Scientist: What is the target, and where is the binding site?

Colleague: It is sporulation initiation phosphotransferase F. The site is a mostly helical surface with adjoining loops, and the binder is a nanobody. None of these binders has been made or tested, so structures and binding effects alike are predictions.

Scientist: The target sequence is: MKKAKLLIIDDEQELVTTLAERLNLRGYDANGVTSFSEAITFIKQIPDVIILDIGLQDTDGLEVLKRIKEINPSIQVIMLSGYGDNERINKSLQNGAFDYLIKPVDIEELVSKINSAKLKKEEME

The starting nanobody, numbered sequentially rather than by an antibody scheme, is: QLQLVESGGGLVQAGGSMRLSCAASRNIDDYIMGWHRQAPGKQRELVAKIFGLSINYADSVKGRFTISRDNTKNTVYLQMNSLKVEDTAVYYCAARDVLDFDKYWGQGTQVTVSS

Predicted structure:
């Protein structure tokens, strides 16, 4: 079975490093970056699922979502959000995000959403 | 800034083939490169786009057109096979910067498919 290719985009270095390591231990092919500019190299290789912080410091996470979908609409995006940002979460879903999670990240909940997102991508291919 | 120059258009009979080229004035590796077309009296429409390994086509051209690029020559190509009269249009090269999302257009090249 082909391993799902994951990209985590969040400006918190420890979060992206730890989350990628935990996902890799679970049999994924995960990479973490702290900016959209660093993400471009990985996006060129068509990740299956991107885990995207809505609150990136340098770039609006909603704009990053739109750019990812313009690049390739089959890439599934799961948003990471802080508390109390329901309006931006709703806009993310309207702009094609697969789902969202509220920080702090529950790894079992994330894995469940990744697996569902991967299935949706396979249906679109 | 980024300049795009199309070439390769002209007159071709239905069923024929034609290859369009788009030369960029600088490196295109971090741009979404694409071809759009505008037939008389119609809105400009996306034909094909490419970024990294990601390639997308309009349904009307799938299986007949192929987009490709050569980053060492800063050039994007559109190979058009099995041409139909309804493919007659001005074809435009476009580039969108993935970081700031600015968009650039070429001047266009006419493709005319005669029956």
């Amino acid at each position: 079975m082909k391993k799902a290719k994951l990209l985590i985009i969040d400006d918190e270095q420890e979060l992206v490093t730890t989350l990628a390591e935990r996902l890799n231990l679970r049999g994924y092919d995960a990479n973490g970056v702290t900016s959209f500019s660093e993400a471009i190299t990985f996006i060129k290789q068509i990740p299956d699922v991107i885990i995207l912080d809505i609150g990136l410091q340098d770039t609006d996470g909603l704009e990053v979502l739109k750019r990812i979908k313009e690049i390739n609409p089959s890439i599934q995006v799961i948003m990471l959000s802080g508390y109390g940002d329901n309006e931006r979460i709703n806009k993310s879903l309207q702009n094609g995000a697969f789902d969202y999670l509220i920080k702090p990240v529950d790894i079992e909940e994330l894995v469940s959403k990744i697996n569902s997102a991967k299935l949706k991508k396979e249906e679109m291919e | 800034q980024l300049q795009l120059v199309e070439s390769g258009g002209g007159l071709v009979q239905a069923g024929g083939s034609m290859r369009l080229s788009c030369a960029a004035s600088r490196n295109i590796d971090d741009y979404i490169m694409g071809w759009h077309r505008q037939a008389p009296g119609k809105q400009r429409e996306l034909v094909a786009k490419i970024f990294g390994l990601s390639i997308n086509y309009a349904d009307s051209v799938k299986g007949r057109f192929t987009i490709s690029r050569d980053n060492t020559k800063n050039t994007v190509y559109l190979q058009m096979n099995s041409l139909k009269v309804e493919d007659t249009a001005v074809y435009y090269c476009a580039a969108r910067d993935v970081l700031d999302f600015d968009k650039y257009w070429g001047q266009g090249t006419q493709v005319t498919v005669s029956s």

Where does the F51V variant land relative to the starting design?

Colleague: Far below it, in the prediction. Phe51, in the binder's CDR2, rests against target Lys44 and Ile71. With valine there is no reliable model of the complex, so I can only infer that it is too short to fill that space.

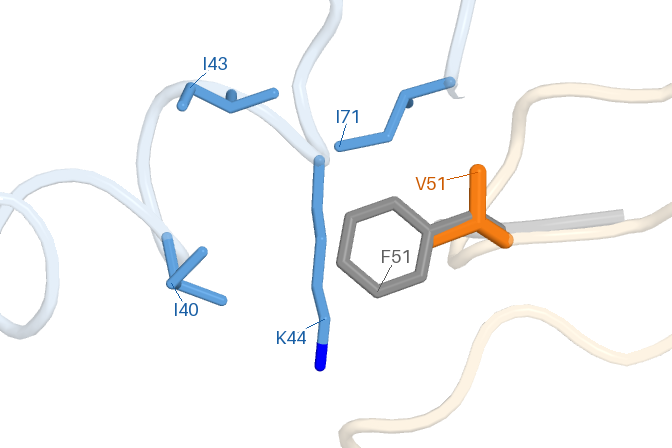
F51V, with the old side chain in gray, the new one in orange, and target Ile40, Ile43, Lys44 and Ile71 in blue. Only one of the repeated predictions is pictured each time, with dashes for its possible hydrogen bonds; the text counts only contacts that most of the models share.

Scientist: Is the S54L variant a stronger binder than the starting design?

Colleague: No, it is predicted to be far weaker. Ser54 in CDR2 sits against target Ile46 and Asn72, hydrogen bonding to Asn72 and the Ile71 backbone. Leucine lacks the hydroxyl and may crowd the spot, though the variant has no trustworthy binding geometry to confirm that.

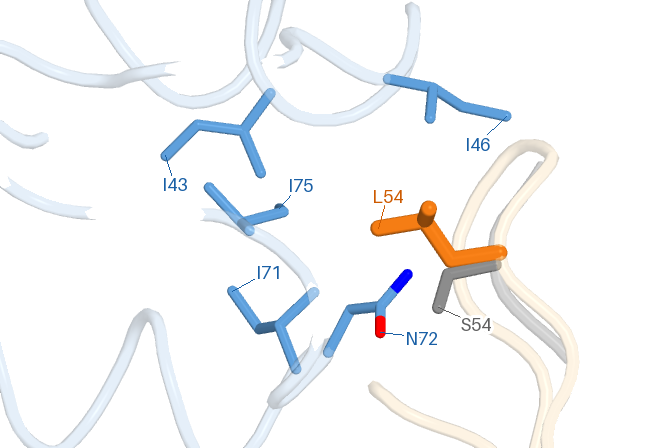
S54L beside target Ile46, Ile71 and Asn72.

Scientist: Does binding get worse or better with I32L?

Colleague: Better, the prediction says. Ile32 in CDR1 touches target Ile71, while leucine reaches Glu70 as well. Moving the branch farther from the backbone probably fits this surface more closely. Leu32 is carried forward.

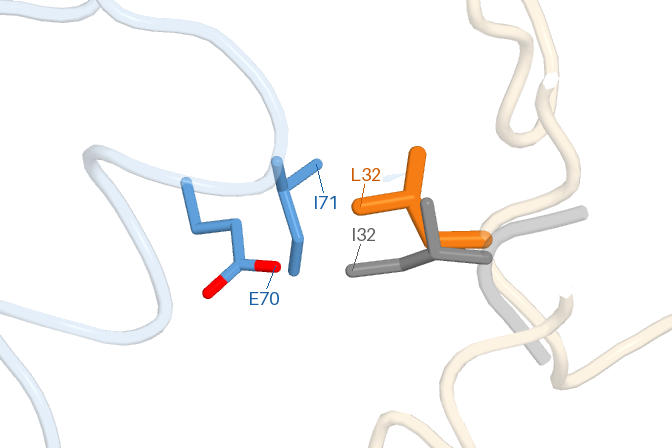
I32L beside target Glu70 and Ile71.

Scientist: Where does F51L land relative to the best design so far?

Colleague: Far below it, as modelled. Binder Phe51 now contacts target Ile40, Lys44 and Ile71, and leucine loses Ile40. Being hydrophobic seems insufficient here without the ring's breadth.

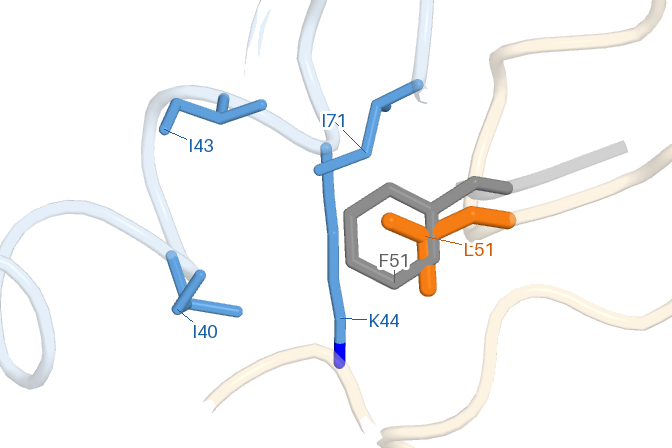
F51L among target Ile40, Ile43, Lys44 and Ile71.

Scientist: Does S54R make a stronger binder?

Colleague: No, a far weaker one is expected. Binder Ser54 nestles against target Ile46 and hydrogen bonds to Asn72, whereas the arginine variant cannot be placed with confidence. Arginine can form hydrogen bonds and leucine's side chain cannot, so bulk is the likelier shared problem.

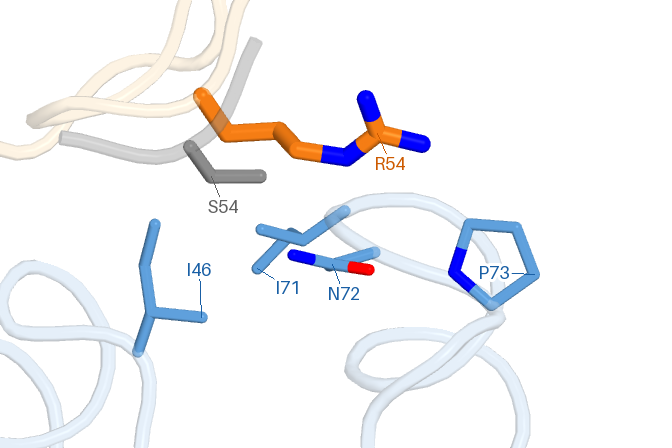
S54R beside target Ile46, Ile71, Asn72 and Pro73.

Scientist: Can you tell me whether binding gets worse or better with R96E?

Colleague: Most likely neither, going by the prediction. Arg96 in CDR3 forms a salt bridge with target Glu70. Glutamate puts a like charge near Glu70 but bridges to target Arg67, which may compensate. Binder Leu99 gains contact with target Phe36 and loses its backbone hydrogen bond to Arg67, and binder Phe101 leaves Glu70. Arg96 stays.

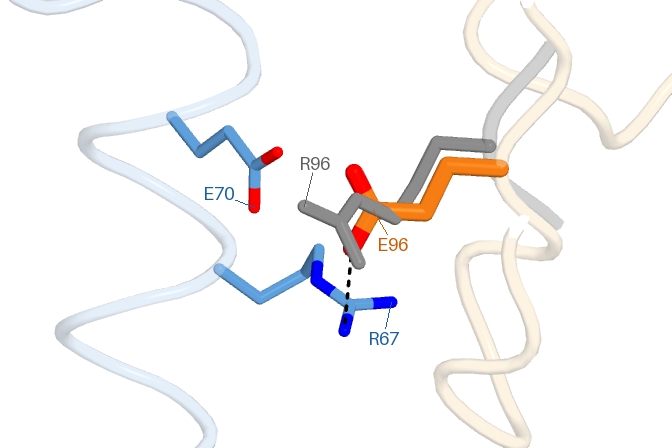
R96E beside target Arg67 and Glu70.

Scientist: Where does F101W stand against the best design so far?

Colleague: Above it in predicted binding. Phe101 in CDR3 lies against target Arg67 and Glu70, and tryptophan's larger ring extends to Ile71 too. That apparently outweighs two losses: binder Val98's contact with Ile71 and binder Leu99's backbone hydrogen bond to Arg67. Trp101 is kept alongside Leu32.

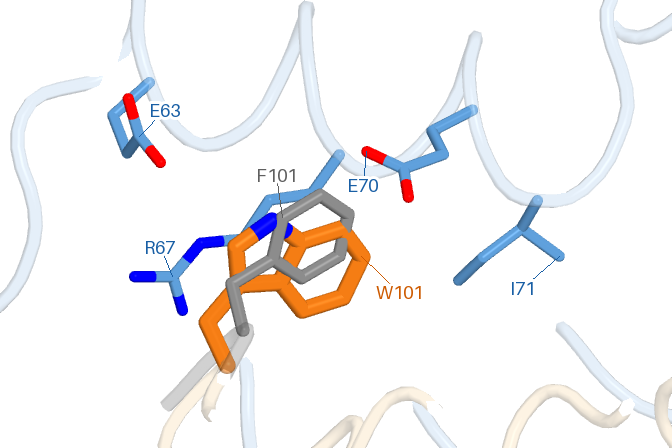
F101W beside target Glu63, Arg67, Glu70 and Ile71.

Scientist: Is the F51M variant a stronger binder than that design?

Colleague: No, it is computed to be weaker. Binder Phe51 here spans target Ile40, Ile43, Lys44 and Ile71. Methionine retains only Lys44 and Ile71. Binder Leu53 also loses target Gln45, though binder Trp101 picks up target Phe36. A flexible chain may adapt better than valine or leucine while still covering less than the ring.

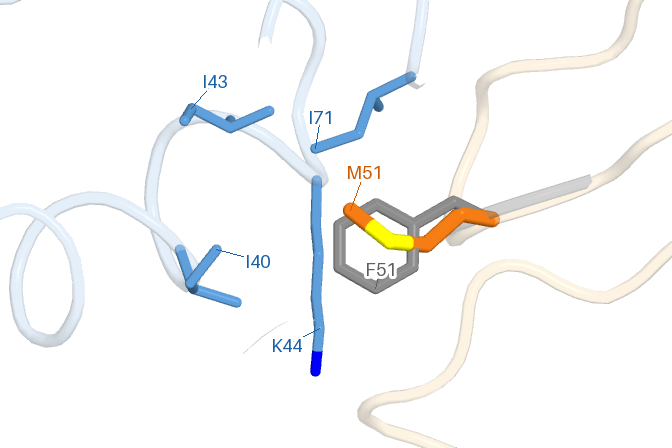
F51M among target Ile40, Ile43, Lys44 and Ile71.

Scientist: Does N56I make binding worse or better?

Colleague: Better, as predicted. At this CDR2 position, both asparagine and isoleucine only graze target Ile71, Asn72 and Pro73, so the local contacts don't explain it. Binder Val98 gains contact with target Phe36 and Ile71, so the benefit could be indirect. Ile56 joins Leu32 and Trp101.

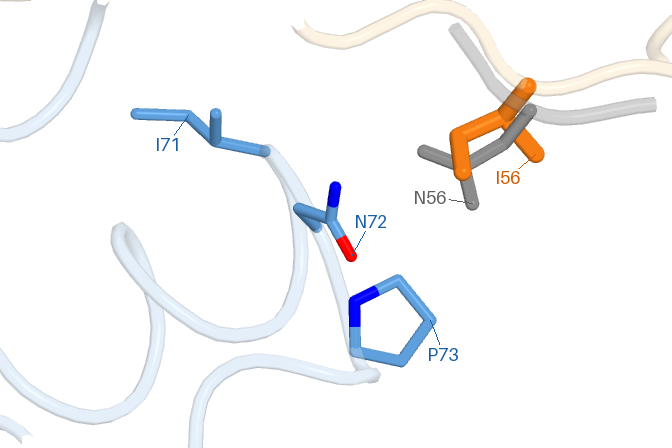
N56I near target Ile71, Asn72 and Pro73.

Scientist: Where does W101F land against the best design so far?

Colleague: Below it, in the model. Restoring phenylalanine keeps the contacts with target Arg67 and Glu70 but gives up Ile71, and binder Val98 loses target Phe36. The replacement in both directions suggests that the larger ring's reach matters.

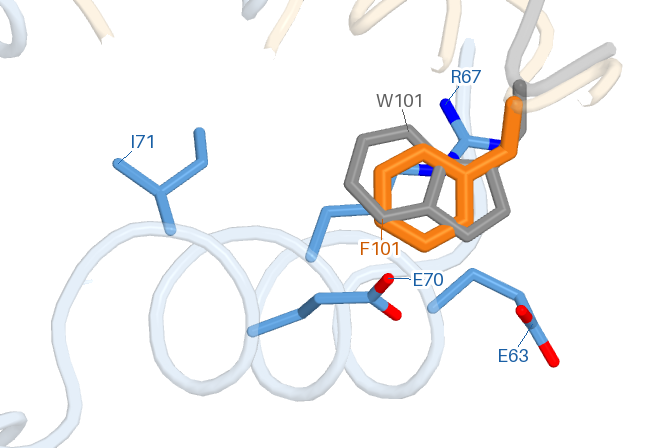
W101F beside target Glu63, Arg67, Glu70 and Ile71.

Scientist: Does the I56E variant bind more strongly?

Colleague: No, weaker binding is predicted. Binder Ile56 skims target Ile71, Asn72 and Pro73, and glutamate brushes only Pro73. Such faint contacts explain little, though a charge with no partner may be costly at this edge.

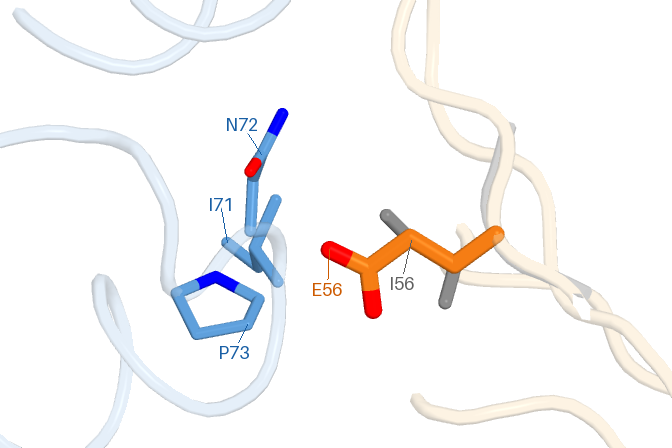
I56E near target Ile71, Asn72 and Pro73.

Scientist: Is binding worse or better with V98E?

Colleague: It is expected to be far worse. Val98 in CDR3 sits on target Phe36, Ile40 and Ile71, and glutamate keeps only Ile71. Binder Leu32 also loses Ile71, and binder Trp101 loses target Glu70. A carboxylate on this hydrophobic patch probably sheds water and gets little in return.

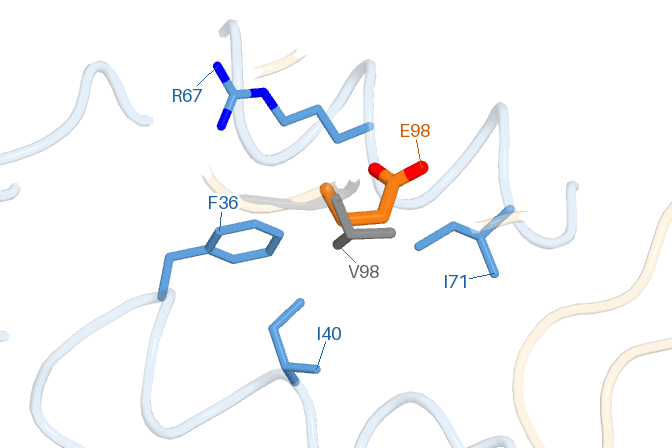
V98E among target Phe36, Ile40, Arg67 and Ile71.

Scientist: Where does D100W fall relative to the best design so far?

Colleague: On par, as computed. Aspartate and tryptophan alike scarcely reach target Arg67 from this CDR3 position, so the ring seems to have little to rest on. Binder Leu32 loses target Glu70 without evident cost. Asp100 stays.

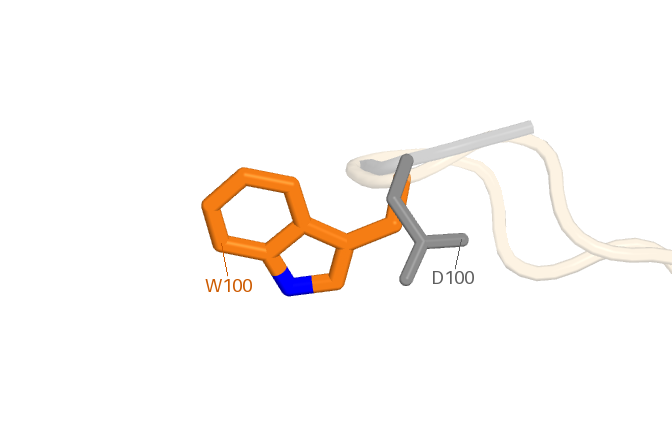
D100W, with no target residue near enough to be drawn.

Scientist: Is I56L a stronger binder?

Colleague: No, it is predicted to be equivalent. Leucine settles against target Asn72, which isoleucine only grazes, but binder Phe51 loses target Ile40. The two changes may cancel, and Ile56 stays.

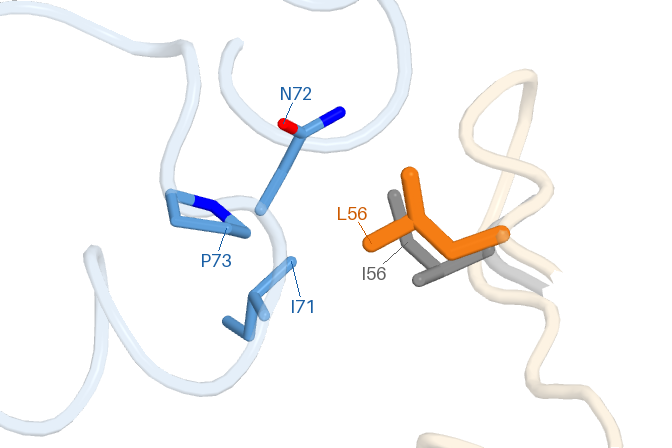
I56L near target Ile71, Asn72 and Pro73.

Scientist: With Trp101 and Ile56 now in the binder, does R96E make binding worse or better?

Colleague: Worse, according to the prediction. Again the salt bridge to target Glu70 gives way to neighbouring like charges, but now there is no bridge to target Arg67, which may explain the different outcome. In the binder, Lys49 gains a salt bridge to Glu70 and Leu99 reaches target Phe36, while Leu32 loses target Ile71 and Val98 loses Phe36. Arg96 is retained.

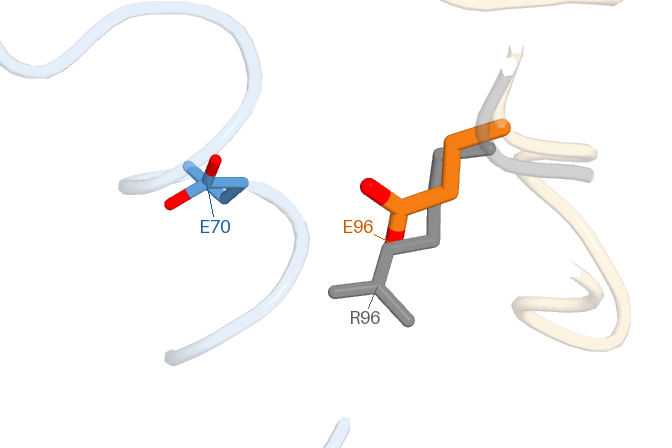
R96E beside target Glu70.

Scientist: Where does L99Y land against the best design so far?

Colleague: About level in predicted binding. Leu99 in CDR3 touches target Ser37, and its backbone hydrogen bonds to target Arg67. Tyrosine keeps Ser37 and adds target Ile40 but loses that bond. Binder Ile56 gains contact with target Pro73 and binder Trp101 hydrogen bonds to target Glu70, while binder Val98 leaves target Phe36 and Ile71. Gains and losses seem to balance, and Leu99 stays.

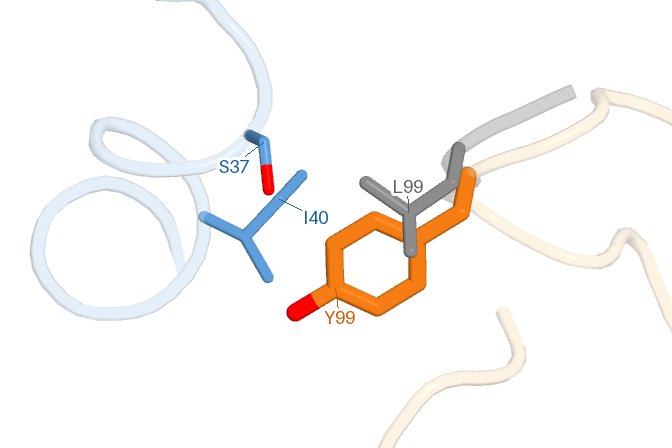
L99Y beside target Ser37 and Ile40.

Scientist: Which design is best overall?

Colleague: The one carrying I32L, N56I and F101W. It is predicted to bind far better than the start, with a confidently modelled interface. Its sequence is: QLQLVESGGGLVQAGGSMRLSCAASRNIDDYLMGWHRQAPGKQRELVAKIFGLSIIYADSVKGRFTISRDNTKNTVYLQMNSLKVEDTAVYYCAARDVLDWDKYWGQGTQVTVSS

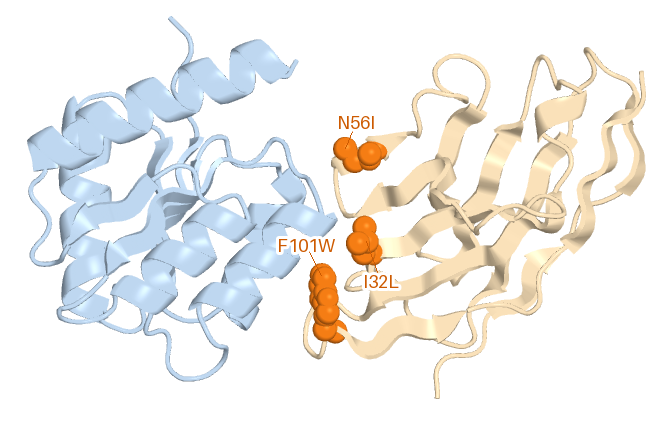
The whole final complex, with the target in pale blue, the binder in pale orange, and binder Leu32, Ile56 and Trp101 as orange spheres.

Scientist: What does this target want from a binder?

Colleague: The predictions favor hydrophobic cover over target Phe36, Ile40, Ile43 and Ile71. On the binder, that means phenylalanine's ring at 51, nonpolar valine at 98, and leucine at 32 and tryptophan at 101, both spanning target Glu70 and Ile71.

Around that core, they favor a small serine at binder position 54, hydrogen bonded to target Asn72, and arginine at 96, paired with target Glu70. Binder Asp29, Asp30 and Leu53 make polar contacts with target Lys44, and binder Lys49 with the Glu70 backbone, though no variant probes their worth. Binder position 56 does best with isoleucine or leucine, while tyrosine at 99 and tryptophan at 100 bring no clear gain.

The predictions argue against nonaromatic replacements at binder position 51, bulk at 54, and negative charge at 98 or 56, or at 96 once the other replacements are in place.